The target is a diguanylate cyclase from bacteria, and the sequence shown may be one domain of it. The binder is an 87-residue minibinder.

Target sequence: MIDIDYFKRYNDHYGHQGGDNCLIRVAQAISQVPQRPTDLVARYGGEEFAVILPNTNIEGAFTIAESIRQAIASVSIPHAQSEVSQFVTLSLGGASMIPTIKGTSEDLIALADHALYKAKRQGRDRVVFSTN

Starting binder sequence: SKEDRENRKYTKEIIDAVLAMELAFNLGIKVSGKEAEKLKKEFKTALKKLIKVLKKMGLIDEDREKAIKKVYNEYLKVMDEMDKLNQ

Structure prediction before any mutation:
Amino acid sequence: MIDIDYFKRYNDHYGHQGGDNCLIRVAQAISQVPQRPTDLVARYGGEEFAVILPNTNIEGAFTIAESIRQAIASVSIPHAQSEVSQFVTLSLGGASMIPTIKGTSEDLIALADHALYKAKRQGRDRVVFSTN
Amino acid sequence: SKEDRENRKYTKEIIDAVLAMELAFNLGIKVSGKEAEKLKKEFKTALKKLIKVLKKMGLIDEDREKAIKKVYNEYLKVMDEMDKLNQ
Repeated sequence: MIDIDYFKRYNDHYGHQGGDNCLIRVAQAISQVPQRPTDLVARYGGEEFAVILPNTNIEGAFTIAESIRQAIASVSIPHAQSEVSQFVTLSLGGASMIPTIKGTSEDLIALADHALYKAKRQGRDRVVFSTN
Repeated sequence: SKEDRENRKYTKEIIDAVLAMELAFNLGIKVSGKEAEKLKKEFKTALKKLIKVLKKMGLIDEDREKAIKKVYNEYLKVMDEMDKLNQ
């Protein structure tokens, strides 16, 4: 799960069209990192993206997530109202699960969402993975 | 918003289907035939919607779209074959 740091403040400062342009640039950068045909990028909410990495262990998923975070930093989109950087940054929460018959998307999403919350609490602009 | 709720719904349906496909491909564990049919139907709809959103945003080209569809069509064929083996 991926969320844009201080995006509400971005919209308040740069306007909604500025925010929409930021979302497109963020989505473009995310989409360039996972290259396998099985890898999917989804817009999960207004400022949230989900990246689905089939057949990927936690170490591989962390590497992809860190590459996404660095790709956005390299785009260097100005963010005058961020408390963590002069540029737009991402907070990323991840989880990896070995599939079971009883395992569900809700369980995986809940783990990733918890990790995202930790990333934000720890100071944003970082990747956190849930181990459970 | 209604669009955000639909995006979350389709994302969840995709993840559920991917989990079932990984069981089939990597572990040889099949989901029940009735659940497999539900997941397959929901996945086809959700994938189509996801691709439509990405195309609207200019994030994928036709070659990328075809590659995604080809890989997942092969996954759906495996799920169909597992349903036949349930008999």

Every structure and every change in binding described here is computed, not measured, so whether any of these designs really binds is unknown.

Mutant 1: positions 14, 36 and 64

The parent is always the best design so far, and here it is the starting binder. What happens with Ile14 to Val, Ala36 to Lys and Arg64 to Lys? In helix 1, Ile14 rests against the target's Ile52. Ala36, in helix 2, has no steady contact. Arg64, in helix 3, uses its side chain to hydrogen-bond the backbone of target Gln35, Arg36 and Asp39.

Result: The trio is predicted to be neutral, and the parent stays. Val14 keeps Ile52, Lys36 still touches nothing steadily, and Lys64 makes only light contact with target Ser31. Binder Ala67 also loses target Pro37. Lys keeps Arg's positive charge, which may help explain the tolerance.

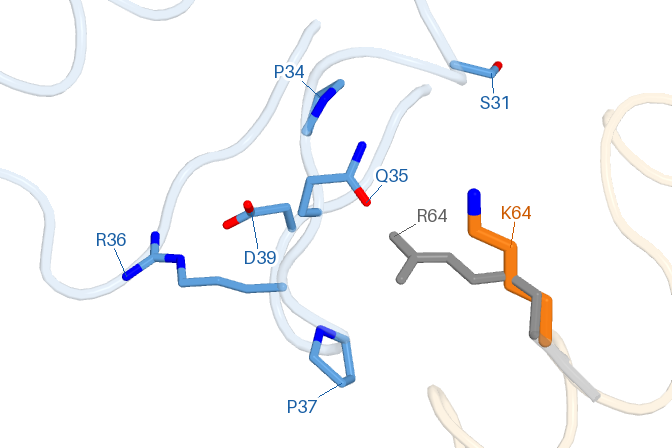
Arg64 to Lys near target residues Arg36, Pro37 and Asp39, with the old side chain gray, the new one orange and the target's residues blue. The close-ups each come from a single predicted structure, whose polar contacts are dashed; the text goes by what most predictions agree on, which may be fewer bonds.

Mutant 2: positions 18 and 22

Can helix 1 take Val18 to Ile and Glu22 to Phe? Val18 lies on target Pro54. Glu22 touches Pro54 and Pro99, and its side chain hydrogen-bonds the backbone of Asn55.

Result: In silico the mutant performs on a par with the parent, which is kept. Ile18 stays on Pro54, while Phe22 sits against Asn55 and Pro99. Binder Ile14 loses Ile52. Phe gives up Glu's hydrogen bond but offers a nonpolar ring to a proline, a plausible even trade.

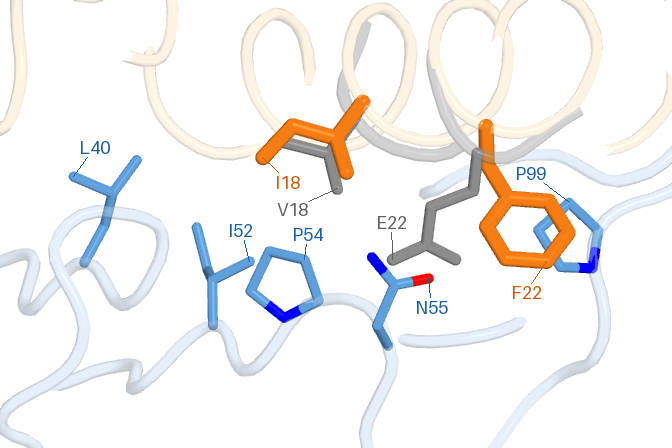
Glu22 to Phe and Val18 to Ile beside target residues Pro54, Asn55 and Pro99.

Mutant 3: positions 27 and 50

How much do two leucines matter when Leu27 becomes Ala and Leu50 becomes Val? Leu27, in helix 1, only grazes target Pro99. Leu50, in helix 2, sits on Ala42 in a target strand.

Result: Both mutations together are predicted to be harmless, and the parent is unchanged. Ala27 has no steady contact, and Val50 still meets Ala42. Elsewhere, binder Glu22 gains Asn55 and Leu54 gains Val41, while Ala67 loses Pro37. Val is smaller than Leu but still nonpolar, which probably suits Ala42.

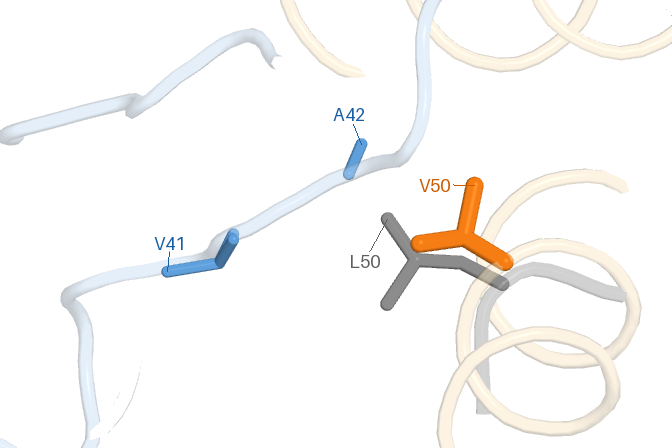
Leu50 to Val beside target residues Val41 and Ala42.

Mutant 4: positions 15, 18 and 23

What if helix 1 carries Ile15 to Val, Val18 to Thr and Leu23 to Ile? Ile15 touches target Ile52, Ser105 and Ile109; Val18 touches Pro54; Leu23 touches Pro99 and Thr100.

Result: Computed binding goes up, and all three mutations pass into the new parent. Val15 keeps Ile52 and Ser105, Thr18 keeps Pro54, and Ile23 keeps Pro99. Binder Leu54 gains Leu40, Ile68 gains Pro37, and Arg64's side chain gains a bond to the backbone of Pro37. Yet Asp4 and Lys12 each lose a hydrogen bond, and Leu19 loses Pro99. These mixed contacts don't explain the gain.

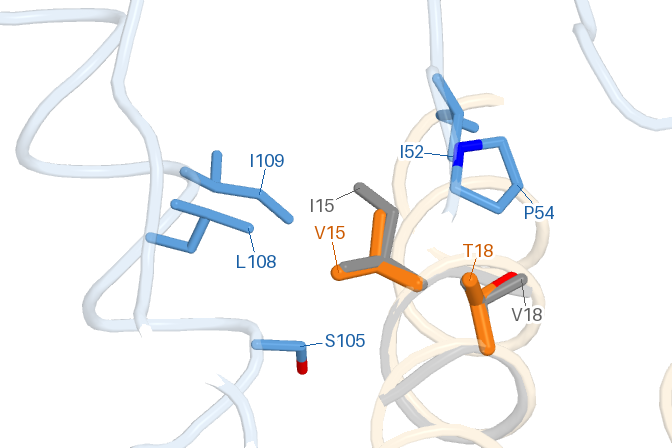
Ile15 to Val and Val18 to Thr near target residues Ile52, Pro54, Ser105 and Ile109.

Mutant 5: positions 18 and 23

Does the parent accept Thr18 to Ile and Ile23 to Leu? Thr18 lies on target Pro54, and Ile23 on Pro99.

Result: The mutant underperforms its parent in silico, so neither mutation is kept. Ile18 holds Pro54, and Leu23 reaches Thr100 and Ile101 as well as Pro99. Binder Lys12 and Leu19 gain contacts, while Asn7, Leu54 and Arg64 each lose one. The contacts give no clear reason for the drop.

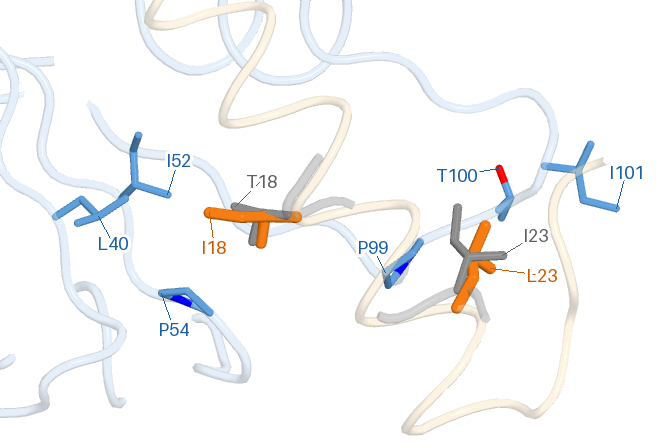
Ile23 to Leu and Thr18 to Ile near target residues Pro54, Pro99, Thr100 and Ile101.

Mutant 6: positions 14, 19 and 68

How do Ile14 to Leu, Leu19 to Ser and Ile68 to Trp fare together? Ile14 rests on target Ile52, Leu19 lightly touches Thr104 and Ser105, and Ile68, in helix 3, sits on Pro37 and Thr38.

Result: Computed binding drops sharply, and the parent stays. The model is not sure how this mutant docks, so no new contacts can be read. Trp is much bulkier than Ile, and crowding at position 68 may contribute, though the three mutations cannot be separated.

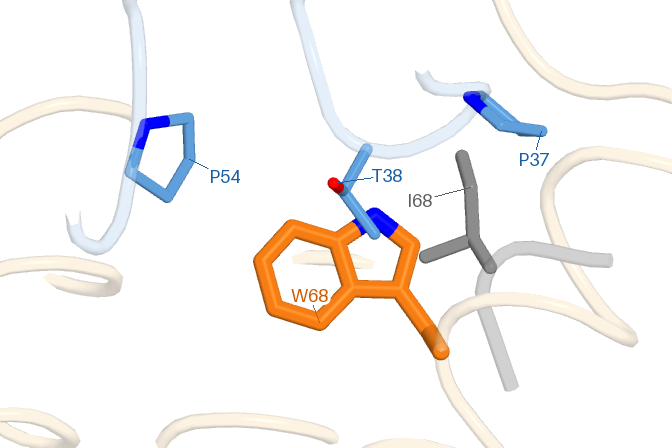
Ile68 to Trp near target residues Pro37, Thr38 and Pro54.

Mutant 7: positions 19, 22 and 64

What do smaller polar residues do in Leu19 to Ser, Glu22 to Thr and Arg64 to Asn? Leu19 lightly touches target Thr104 and Ser105. Glu22 touches Pro54, Asn55 and Pro99 and bonds the backbone of Asn55. Arg64's side chain bonds the backbone of Pro37 and Asp39.

Result: The combination is predicted to be harmful, and the parent stands. Ser19 touches Pro99; Thr22 hydrogen-bonds Asn55 and meets Pro99; Asn64 has no steady contact. Binder Ile68 loses Thr38. Asn is shorter than Arg and uncharged, which may cost the contacts at 64.

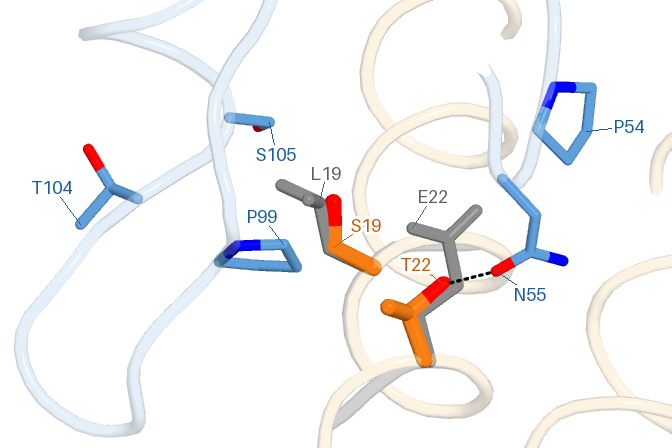
Glu22 to Thr and Leu19 to Ser near target residues Pro54, Asn55, Pro99 and Thr104.

Mutant 8: positions 22, 71 and 72

Would larger nonpolar surfaces help, with Glu22 to Ile, Val71 to Ile and Tyr72 to Trp? Glu22 has the contacts just described. Val71 and Tyr72, both in helix 3, sit on target Thr38.

Result: Computed binding goes down, and the parent remains. Ile22 keeps only Pro99, Ile71 meets Pro37 and Thr38, and Trp72 meets Thr38 and Pro54. Binder Leu19 and Ile23 each gain a contact, while Ile68 loses Thr38. Ile cannot make Glu22's hydrogen bond, which may be part of the cost.

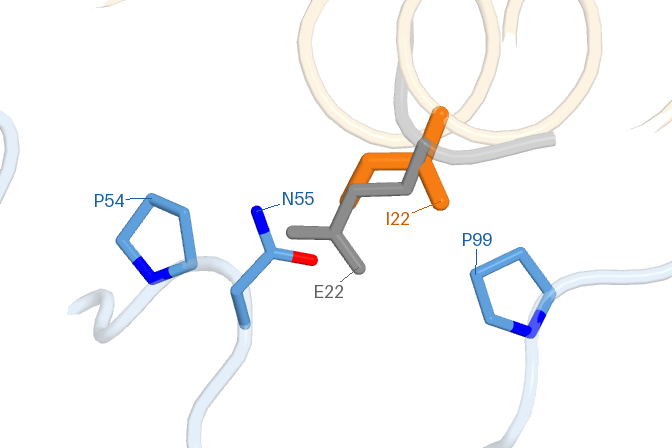
Glu22 to Ile near target residues Pro54, Asn55 and Pro99.

Mutant 9: positions 4 and 75

What follows from Asp4 to His and Tyr75 to Thr? Asp4, near the start of helix 1, sits on target Gly45. Tyr75, in helix 3, touches and hydrogen-bonds Asn55.

Result: The pair is predicted to be deleterious, and the parent is retained. His4 touches Gly45 and Gly46, and its side chain bonds the backbone of Gly46, but Thr75 has no steady contact. Binder Asn7 also loses Tyr44. Thr is much smaller than Tyr, so the lost contact with Asn55 may outweigh the gain at position 4.

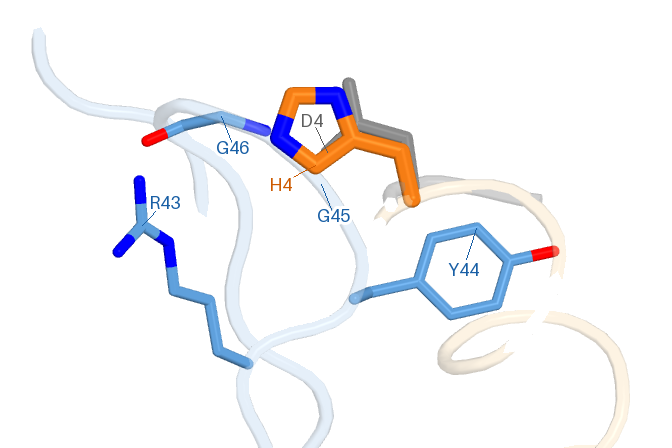
Asp4 to His near target residues Tyr44, Gly45 and Gly46.

Mutant 10: positions 8 and 54

Can Arg8 to Leu and Leu54 to Tyr be tolerated? Arg8, in helix 1, lies on target Tyr44, and Leu54, in helix 2, on Leu40.

Result: In silico the mutant underperforms the parent by a wide margin and is dropped. Its docking is too uncertain to list contacts. Leu lacks Arg's positive charge, a possible cause beside Tyr44, but Tyr54 may share the blame.

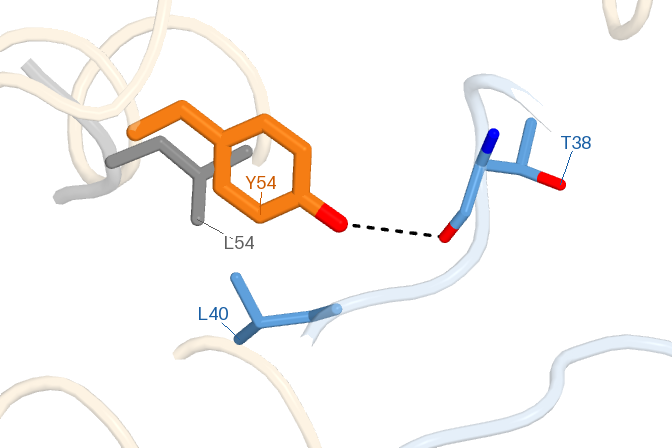
Leu54 to Tyr near target residues Thr38 and Leu40.

Mutant 11: positions 8, 50 and 72

Do aromatic residues serve better in Arg8 to Tyr and Leu50 to Tyr, alongside Tyr72 to His? Arg8 lies on target Tyr44, Leu50 just brushes Leu40, and Tyr72 sits on Thr38.

Result: The set is predicted to be strongly harmful, and the parent holds. Again the model settles on no dependable placement. Tyr8, like Leu8 before it, lacks Arg's charge, which may matter, but the mutations are not isolated.

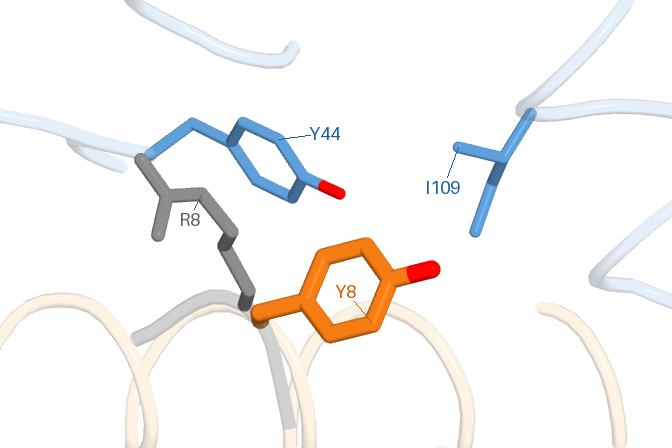
Arg8 to Tyr near target residues Tyr44 and Ile109.

Mutant 12: positions 8, 23 and 68

What if position 8 keeps its charge, with Arg8 to Lys, Ile23 to Met and Ile68 to Arg? Arg8 lies on target Tyr44, Ile23 on Pro99, and Ile68 on Pro37 and Thr38.

Result: Computed binding goes down, though not drastically, and the parent stays. Lys8 keeps Tyr44. Met23 swaps Pro99 for Thr100 and Ile101. Arg68 keeps Pro37 and Thr38, and its side chain bonds the backbone of Pro37, just as binder Arg64 loses its own bond there. Val71 gains Pro37. Arg68 may merely replace a bond the parent already has.

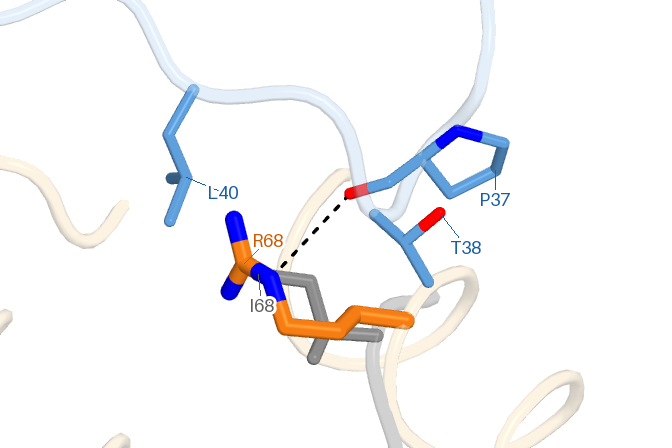
Ile68 to Arg near target residues Pro37, Thr38 and Leu40.

Mutant 13: positions 15 and 23

What happens when the starting residues return, through Val15 to Ile and Ile23 to Leu? Val15 touches target Ile52 and Ser105, and Ile23 touches Pro99.

Result: The mutant outperforms its parent in silico and replaces it, leaving Thr18 as the only difference from the start. Ile15 adds Ile109, and Leu23 adds Thr100 and Ile101. Lys12's backbone regains its bond to Ser105, and Leu19 gains Pro99 and Thr104; Asn7 loses Tyr44 and Glu22 loses Pro54. The larger Ile15 may fill more space here, though the gain belongs to the pair.

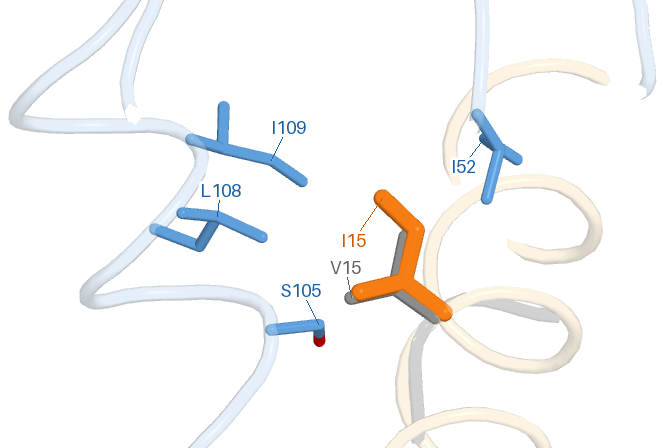
Val15 to Ile near target residues Ile52, Ser105 and Ile109.

Mutant 14: positions 14, 18 and 22

How does helix 1 respond to Ile14 to Ala, Thr18 to Ile and Glu22 to Phe? Ile14 lies on target Ile52 and Thr18 on Pro54. Glu22 touches Asn55 and Pro99 and bonds the backbone of Asn55.

Result: Together these are predicted to be beneficial, and all three enter the new parent. Ala14 has no steady contact, Ile18 keeps Pro54, and Phe22 covers Pro54, Asn55 and Pro99. Binder Tyr75 no longer rests on Asn55. Phe's nonpolar ring probably suits the two prolines, but Ile18 and Phe22 made no difference in the second mutant, so the setting seems to matter.

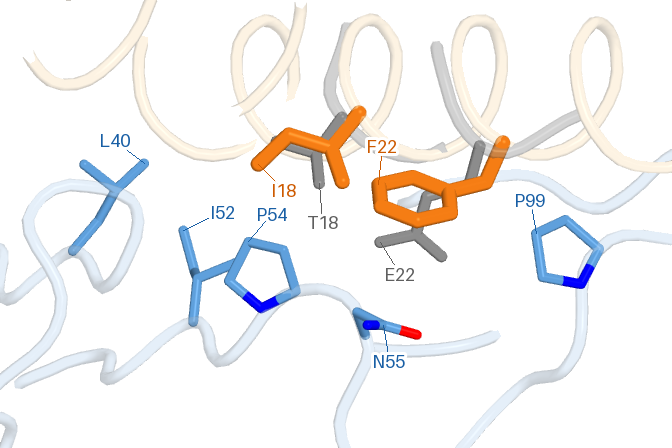
Glu22 to Phe and Thr18 to Ile near target residues Pro54, Asn55 and Pro99.

Mutant 15: positions 8, 12 and 71

What do Arg8 to Leu, Lys12 to Val and Val71 to Thr do? Arg8 lies on target Tyr44 and Val71 on Thr38. Lys12 touches Glu106 and Ile109, forms a salt bridge with Glu106, and bonds Ser105 through its own backbone.

Result: Computed binding falls steeply, and the parent is kept. No trustworthy docked arrangement emerges. Val is uncharged and cannot form the salt bridge with Glu106, a likely contributor alongside the loss of charge at position 8.

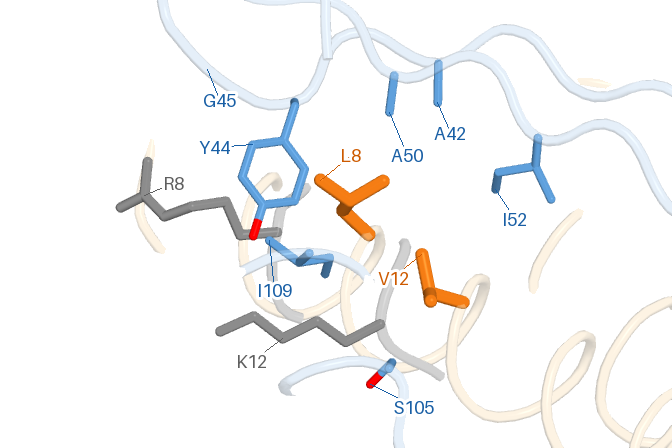
Lys12 to Val and Arg8 to Leu, laid onto the earlier design's pose, near target residues Tyr44, Ser105 and Ile109.

Mutant 16: positions 4, 11 and 72

Is there room for Asp4 to Gly, Thr11 to Arg and Tyr72 to Phe? Asp4 sits on target Gly45, Thr11, in helix 1, on Tyr44, and Tyr72 on Thr38.

Result: The trio is predicted to be highly deleterious, and the parent stands. The model cannot place this mutant reliably. Arg is far larger than Thr and may crowd the surface near Tyr44, but no single mutation can be blamed.

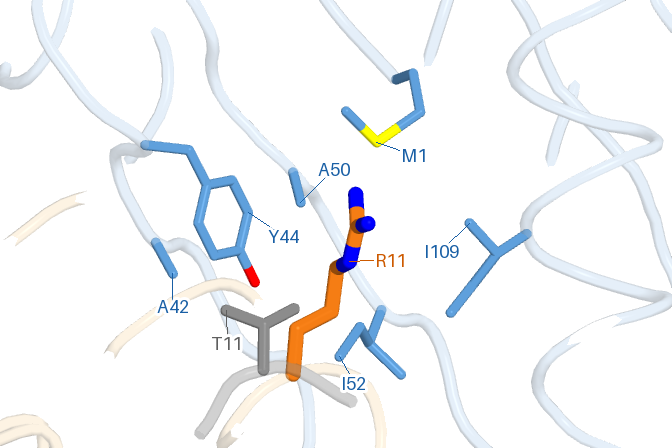
Thr11 to Arg near target residues Tyr44, Ile52 and Ile109.

Mutant 17: positions 19, 54 and 68

Can bigger side chains add contact, using Leu19 to Tyr, Leu54 to Phe and Ile68 to Met? Leu19 touches target Met97, Pro99 and Thr104, Leu54 touches Leu40, and Ile68 touches Pro37 and Thr38.

Result: The mutant underperforms in silico, and the parent stays. Tyr19 meets Pro99, Gly103, Thr104 and Ser105, and its side chain bonds the backbone of Thr100, Gly103 and Thr104. Phe54 and Met68 keep their old contacts, and Leu27 and Leu59 each gain one. But Lys12 loses its backbone bond to Ser105, its salt bridge with Glu106 and its contact with Ile109, which may outweigh the gains.

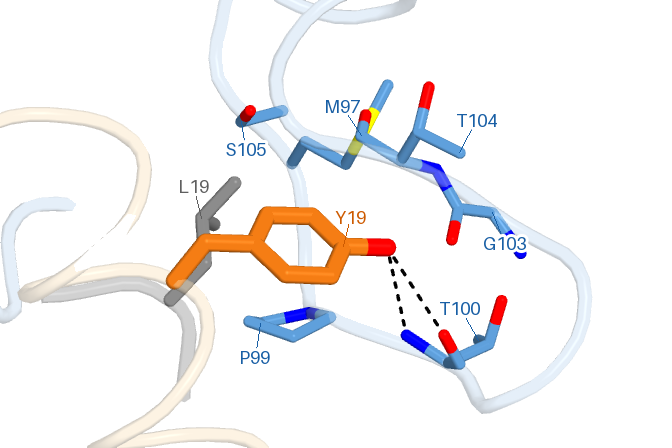
Leu19 to Tyr near target residues Pro99, Gly103, Thr104 and Ser105.

The final design

The best design is mutant 14, which differs from the start by Ile14 to Ala, Val18 to Ile and Glu22 to Phe. It is predicted to bind far better than the starting binder.

Final binder sequence: SKEDRENRKYTKEAIDAILAMFLAFNLGIKVSGKEAEKLKKEFKTALKKLIKVLKKMGLIDEDREKAIKKVYNEYLKVMDEMDKLNQ

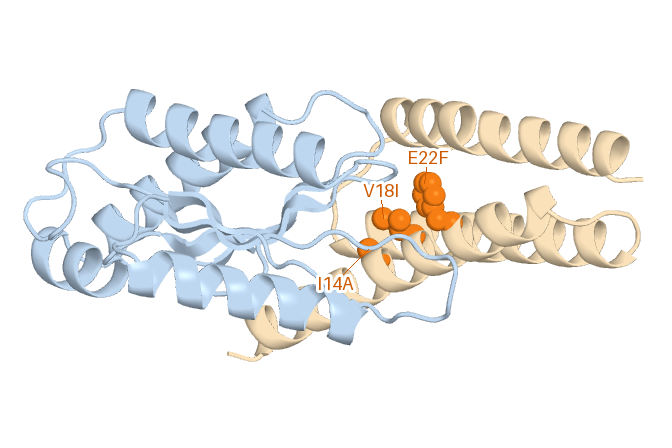
The whole final complex, with the target pale blue, the binder pale orange, and the side chains that differ from the start as orange spheres.

What this target wants from a binder

The predictions favor a helix 1 with a nonpolar stripe flanked by charge. Ile15, Leu19, Phe22 and Leu23 cover the target's Ile52, Pro99 and their neighbors. At position 22, Phe is the best supported choice, since Thr and Ile both appear in weaker mutants. Position 18 is less settled: Ile and Thr each occur in both better and worse company. Position 14 seems to need little, as Val is tolerated and Ala belongs to the best design.

Positive charge is favored at positions 8 and 12, beside target Tyr44 and Glu106. Every mutant that changes Arg8 does worse, with the smallest loss when Lys keeps the charge. Position 64 also seems to prefer a positive residue, Lys being tolerated in place of Arg.

Helices 2 and 3 favor medium nonpolar residues, Leu54 and Ile68, against target Leu40, Pro37 and Thr38, with Tyr72 and Tyr75 alongside. Every replacement tried at 54, 68, 72 or 75 sits in a weaker mutant.

The predictions advise against removing charge at 8 or 12, and against bulky residues at 11, 50, 54 or 68. Because every mutant combines mutations, these remain leanings, and single mutations would be the way to test them.